# Side-chain changes in a minibinder for a RelE/ParE family toxin

The target was a type II toxin-antitoxin system RelE/ParE family toxin from Leptospira.

Target sequence: MKFKIQLLEPAEDFLLKLENKLKAKAFKTIELLAEFGPELREPFSKKIQGYTGLFELRIKQGSNICRLFYFFQKRKVIIITSGFIKKDQKTDKDELDKAYKLMNTFKGELI

Starting binder sequence: DREENRKKFLKLFKKIMKKNGLDPDELDKIDPEDEYPDLMLAAFYPKVQGYFSEKELKQIEKALYRFVFQ

Structure prediction before any mutation:
């Protein structure tokens, strides 16, 4: 049963700026996420330790690797918060914290 | 080497499928000349993953990671 995909503005902006081949593959990979939802497993999707409810979707095209962060919402909706190009190991935490804040803002409606 | 890792993954996955009563020839339906063969595997795996033990899942996922993301 298919999930609906909602892109938050940072995710939309990121996807639109990708090189054409990586962009095409990213959208195709998002289609698989919509089709399988929680049944999409490692290595394509990972539940992020220490960030409750947050998942990452992994895309590789040639030597280019990008990651999209997402979470599940009720009524079979997947919210994609943000994405980044994987360049080195140091930047993952900043991107995780940003995605987690986006998720919590969306869910909690703290503002 | 991507092609070597692909062959190792397919050999492992077919062996585990056969052990669990599945037809390993289903994997031969995935065209290696497909534009996105890793995404074809990503679409296939959810259909069969429920037949495998946790240990087998870890083995498959590790080999698949090496093929796709190494």
């Amino acid at each position: 049963m298919k999930f609906k995909i909602q892109l938050l503005e940072p995710a939309e902006d990121f996807l639109l700026k990708l090189e054409n081949k990586l962009k095409a593959k990213a959208f195709k990979t998002i289609e698989l996420l919509a089709e399988f939802g929680p049944e999409l497993r490692e290595p394509f999707s990972k539940k992020i330790q220490g960030y409750t409810g947050l998942f990452e979707l992994r895309i590789k095209q040639g030597s280019n690797i990008c990651r999209l962060f997402y979470f599940f919402q009720k009524r079979k909706v997947i919210i994609i918060t943000s994405g980044f190009i994987k360049k080195d190991q140091k930047t993952d935490k900043d991107e995780l914290d940003k995605a987690y804040k986006l998720m919590n803002t969306f869910k909690g409606e703290l503002i | 080497d991507r092609e070597e890792n692909r062959k190792k993954f397919l050999k492992l996955f077919k062996k585990i499928m056969k052990k669990n009563g599945l037809d390993p020839d289903e994997l031969d339906k995935i065209d290696p000349e497909d534009e996105y063969p890793d995404l074809m595997l990503a679409a296939f795996y959810p259909k069969v993953q429920g037949y495998f033990s946790e240990k087998e899942l870890k083995q498959i996922e590790k080999a698949l990671y090496r093929f796709v993301f190494q």

All structures and binding outcomes described here were predicted by computer rather than measured.

## Helix 3 and the surface around target F36

Step 1 changed the binder's helix 3 with P46V, which was predicted to strengthen binding greatly. Proline had touched only target F36, whereas valine also reached target E39 and L40, although binder L39 lost contact with target L32. Valine probably covered this surface better, and it supplied the backbone NH that proline lacks for helical hydrogen bonding. The variant became the parent sequence, the best design so far and the basis for further changes.

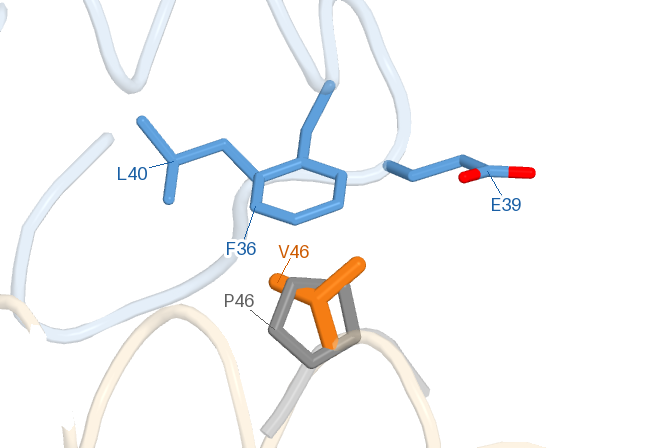
P46V is shown with the old side chain in gray, the new one in orange, and target F36, E39 and L40 in blue. The close-ups each come from a single predicted structure, whose polar contacts are dashed; only those that persist from model to model count as bonds in the text.

In step 2, A43R in helix 3 was predicted to be harmless, with no real gain. Arginine kept alanine's contact with target F36 and added a salt bridge to target E35, while binder V68 lost contact with target F44. Exposed salt bridges often yield little because water already solvates both charges well. The change was not kept.

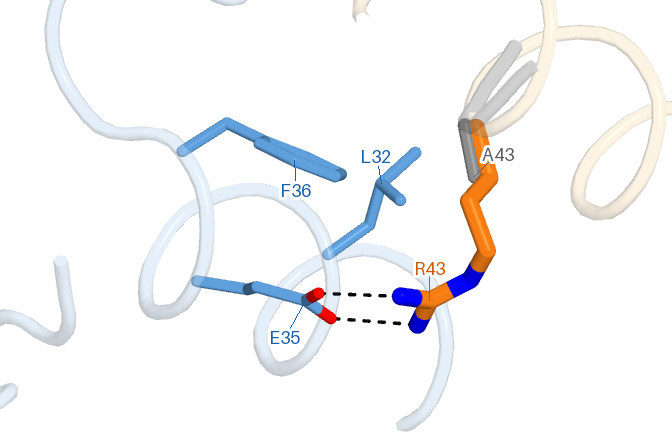
A43R is shown with target L32, E35 and F36.

Step 3 combined A43R with Q59E and L64F in helix 4, and the predicted effect was positive. Binder R43 again paired with target E35 and now lay against both L32 and F36 of the target. Binder F64, like the leucine before it, met target P43 and F44, and binder L39 gained contact with that same F44. Position 59 had no lasting contact either way. Since A43R alone had been neutral, a better fit by the aromatic F64 was a plausible explanation, but it was not tested separately. All three changes were carried forward.

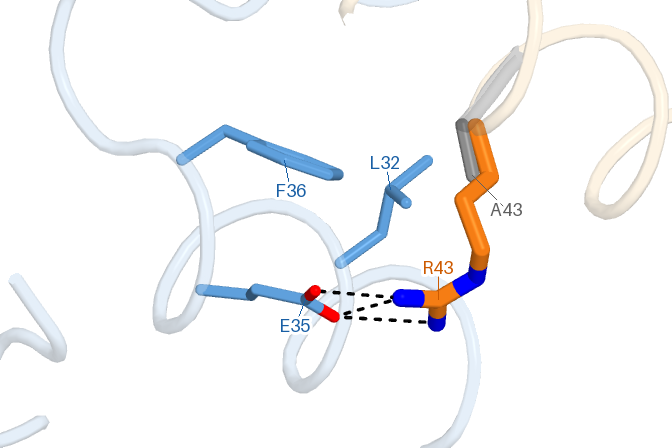
The A43R change of step 3 appears beside target L32, E35 and F36.

Step 4 paired L39V and V46M in helix 3 and was predicted to weaken binding greatly. Leucine had rested against target K25, K28, T29 and F44, but the shorter valine only grazed target K25, K28 and L32. Methionine kept the contacts of position 46 and added target R41, while binder Q49 lost its hydrogen bond to the backbone of target E39. Lost reach at 39 or crowding at 46 could have been responsible. The parent sequence was retained.

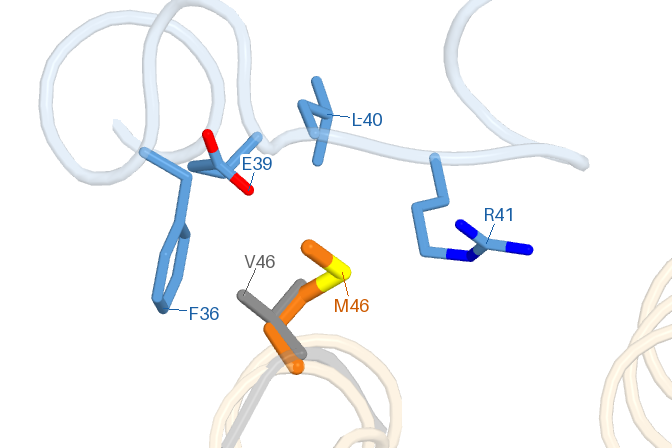
V46M is shown with target F36, E39, L40 and R41.

## Helix 4 and the edges of the interface

In step 5, L57E and Y65F in helix 4 had a strongly negative predicted effect. Binder L57 had lightly touched target R41, and binder Y65 had lain against target P43. The variant could not be placed reliably on the target, so its contacts could not show whether the added charge or the missing hydroxyl mattered. Both changes were discarded.

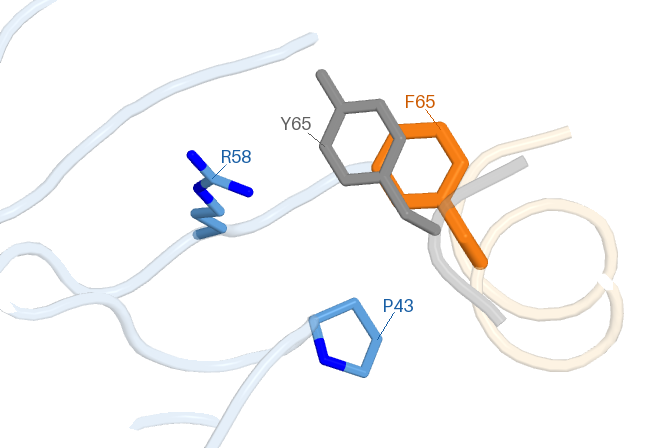
Y65F is shown with target P43 and R58.

Step 6 introduced P37Y in helix 3 and F52L in a loop, a pair predicted to be helpful. Neither position made steady contact with the target before or after. Elsewhere, binder D38 gained contact with target F44, binder V68 formed a backbone hydrogen bond to target K60, and binder F69 lost contact with target I59. The benefit may have come indirectly, through a small adjustment of the binder's fold. Both changes entered the parent sequence.

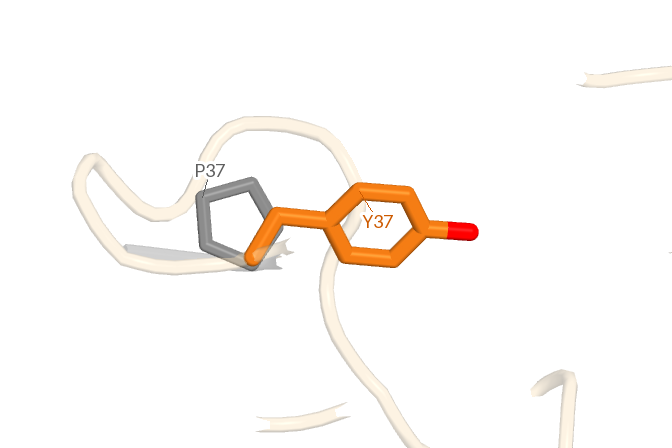
P37Y is shown with no target residue near enough to draw.

Step 7, Q70L at the binder's C-terminus, was predicted to leave binding about the same. Glutamine and leucine each only brushed target K60, so the added hydrophobic surface apparently had little to bury against. The change was dropped.

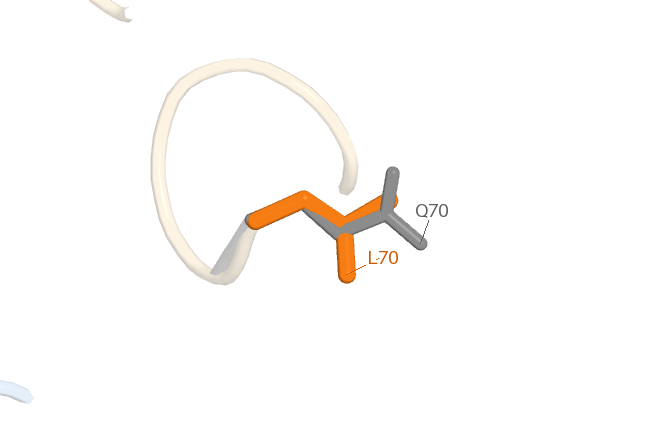
Q70L is shown without target residues, none being close enough.

## The region facing target K25 and outlying positions

In step 8, D38A in helix 3 was predicted to be very harmful. Aspartate had formed a salt bridge with target K25 and touched target F44. With alanine, no dependable bound arrangement emerged. Because this change came alone, it pointed to the aspartate as important, probably for its charge pairing, although its packing may also have counted. The parent sequence kept D38.

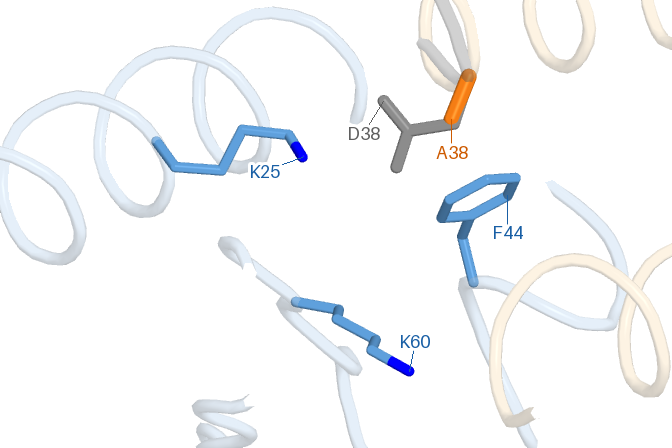
D38A is shown with the variant superimposed on the earlier design's pose, beside target K25, F44 and K60.

For step 9, the loop change I30F, the predicted effect was neutral. Neither side chain engaged the target steadily. The binder's own E35 gained a backbone hydrogen bond to target K25 without evident benefit, and the change was not adopted.

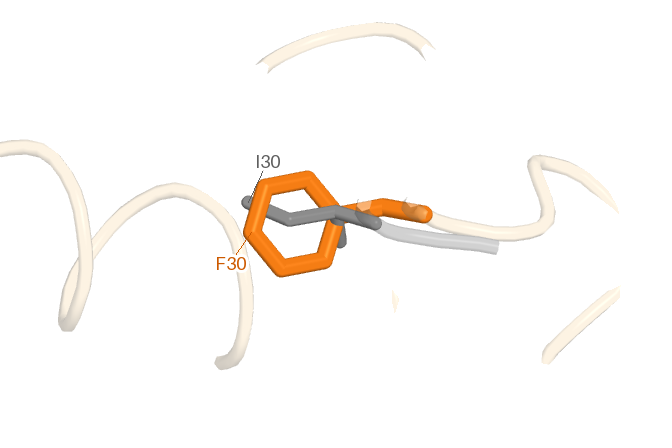
I30F is shown with no target residue in drawing range.

Step 10 joined V48I in helix 3 to Q70L and was predicted to be harmless but no better. Position 48 stayed off the target, and position 70 still only skimmed target K60. A new contact between binder K47 and target F36 brought no apparent advantage, so the parent sequence stood.

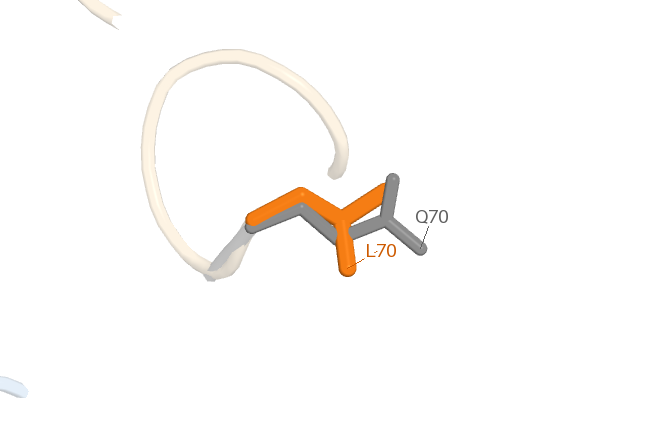
The Q70L change of step 10 is shown with no target residue close enough to include.

Step 11 placed R6M in helix 1, with essentially no predicted effect. Neither residue held a contact with the target, which probably explained why losing the charge mattered so little. The change was set aside.

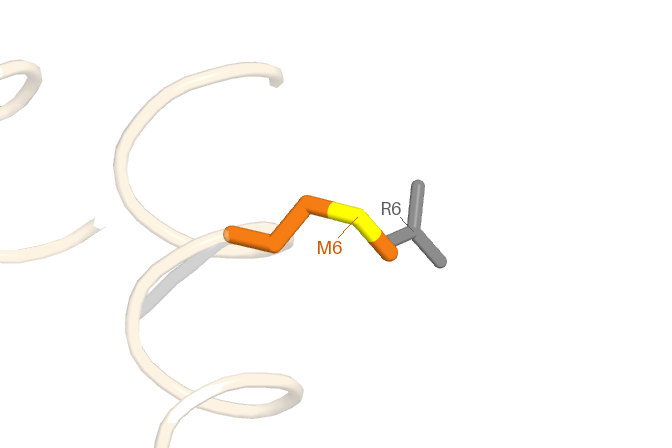
R6M is shown with no target residue near enough to appear.

## The target's E39 to F44 loop, its K60 strand and the periphery

Step 12 made Y45W and V46I in helix 3, which together were predicted to weaken binding sharply. Tryptophan exchanged tyrosine's packing against target R41 for a hydrogen bond to the backbone of target E42. Isoleucine kept target F36 and L40 but lost E39. Binder L57 and E61 also stopped packing against target R41, although binder F69 regained target I59. The larger side chains may have disturbed the cluster around that arginine. Neither was kept.

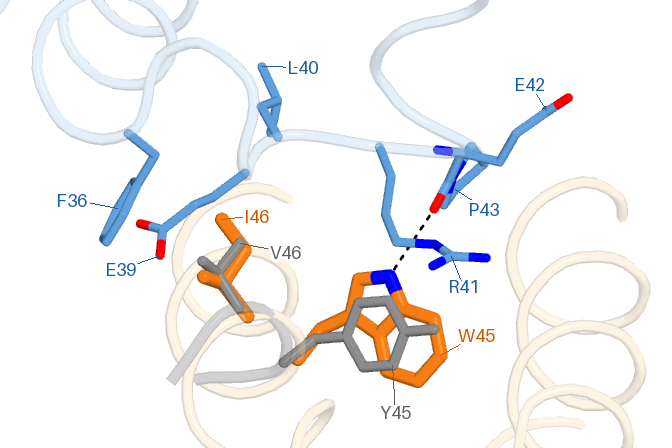
V46I and Y45W are shown with target F36, E39, L40, R41, E42 and P43.

In step 13, Y45N and Q49Y in helix 3, with F69M in helix 4, were predicted to be very harmful. Positions 45 and 49 both lost target R41, and binder Y49 only grazed target E39, whose backbone the glutamine had hydrogen bonded. Binder M69 kept target P43 and R58 and made a backbone hydrogen bond to target K60, but lost target F44. Binder V46 also lost target E39 and L40, and binder V68 its hydrogen bond to target K60. Such widespread losses could not be assigned to one change, and all were rejected.

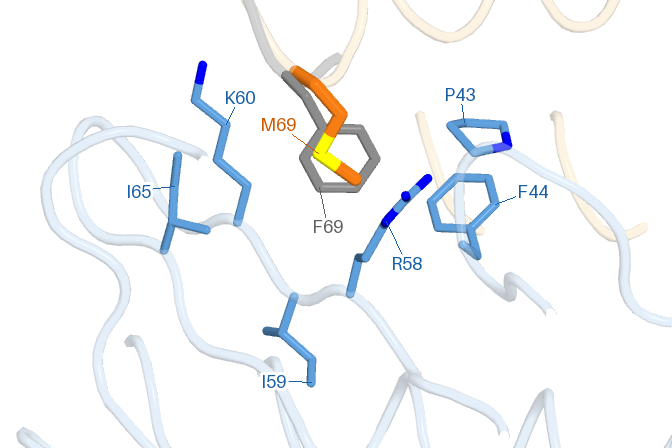
F69M is shown with target P43, F44, R58, I59, K60 and I65.

Step 14 combined R43V in helix 3 with E54D and F69Y in helix 4, and the predicted effect was strongly negative. Valine still touched target L32 and F36 but could not pair with target E35. The shorter aspartate lost the salt bridge from position 54 to target R41. Tyrosine reached target I65 and hydrogen bonded to the backbone of target R58, but gave up target F44. Packing also shifted at binder L39 and thinned at V46 and L57. The gains apparently did not repay the losses, and the parent sequence was unchanged.

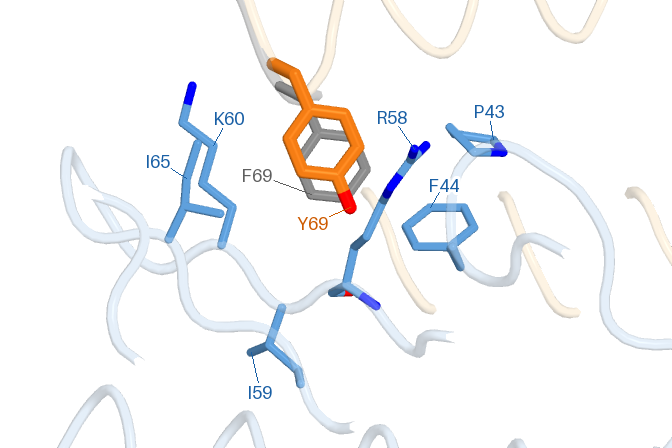
F69Y is shown beside target P43, F44, R58, I59, K60 and I65.

Step 15 brought I30F and Q70L together and was predicted to be neutral, as each had been alone. Binder F30 stayed off the target, L70 hardly met target K60, and the backbone hydrogen bond from binder E35 to target K25 reappeared. The pair was not retained.

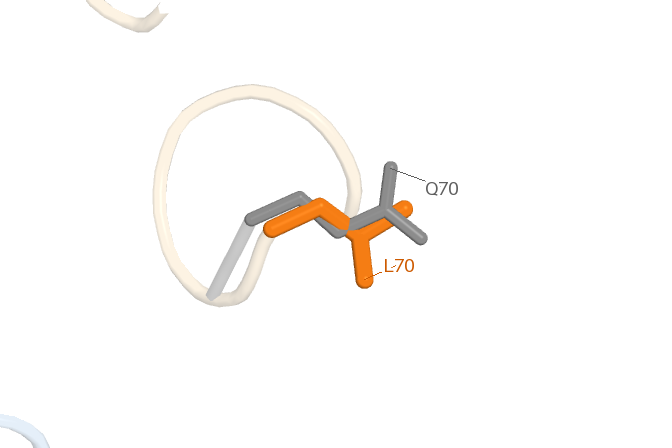
The Q70L change of step 15 is shown with no target residue in range.

In step 16, the loop change E33N was predicted to make little difference. Neither residue had a stable target contact, suggesting that this charge was dispensable. The parent sequence stayed as it was.

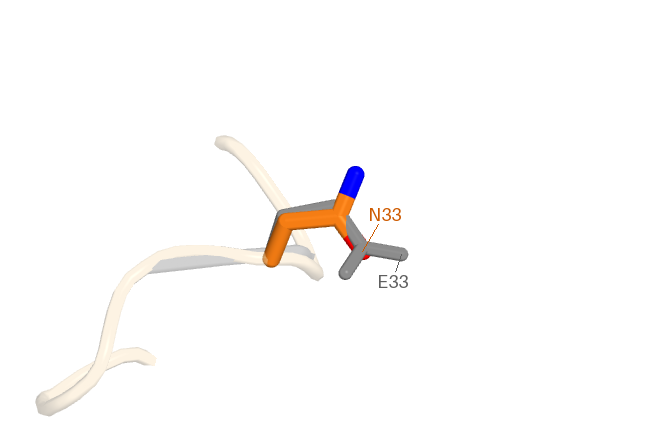
E33N is shown with no target residue close enough to draw.

Step 17, R43M with F69W, was predicted to weaken binding greatly. Methionine kept target L32 and F36 but lost the salt bridge to target E35. Tryptophan added target I59 and I65 and a hydrogen bond to the backbone of target P43, yet lost target F44, while binder L57 lost target R41. Every replacement of binder F69 had thus lost target F44, suggesting that this aromatic contact mattered, although none was tested alone. Both changes were discarded.

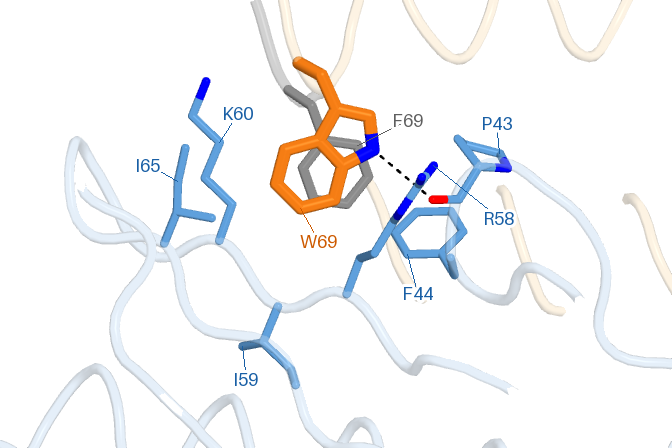
F69W is shown with target P43, F44, R58, I59, K60 and I65.

## The interface as a whole

The best design was the parent sequence from step 6, carrying P37Y, A43R, P46V, F52L, Q59E and L64F. Its interface was modelled with confidence, and it was predicted to bind far better than the start.

Final binder sequence: DREENRKKFLKLFKKIMKKNGLDPDELDKIDPEDEYYDLMLARFYVKVQGYLSEKELKEIEKAFYRFVFQ

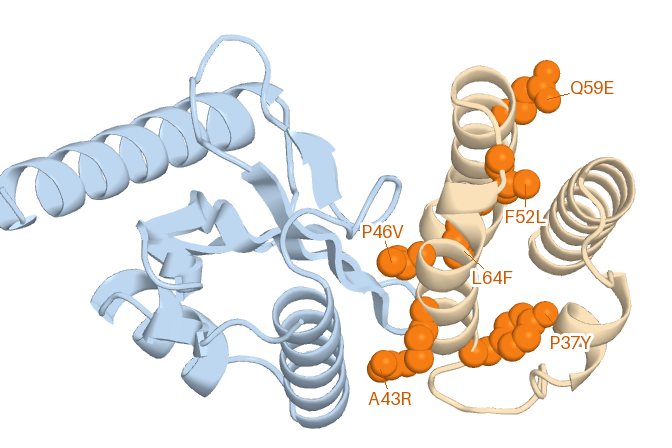
The final complex is shown with the target in pale blue, the binder in pale orange, and side chains that differ from the start as orange spheres.

The predictions favored a binder with closely fitted hydrophobic side chains. The clearest case was valine at 46, against target F36, E39 and L40. With less direct support, they favored leucine at 39 against target K25, K28, T29 and F44, and phenylalanines at 64 and 69 around target P43 and F44, flanked by binder Y65 and V68.

Among polar positions, the best evidence was for aspartate at 38, opposite target K25. The favored design also surrounded target R41 with binder Y45, Q49, L57 and the acidic E54 and E61. Binder R43 complemented target E35, though it gave no gain alone.

The predictions argued against removing the carboxylate at 38 or keeping proline at 46. From combined changes only, they also discouraged shortening binder L39 or E54, enlarging V46, and replacing Y45, F69 or the L57 and Y65 pair. Extra contacts did not by themselves improve predicted binding, and changes away from the interface were mostly neutral.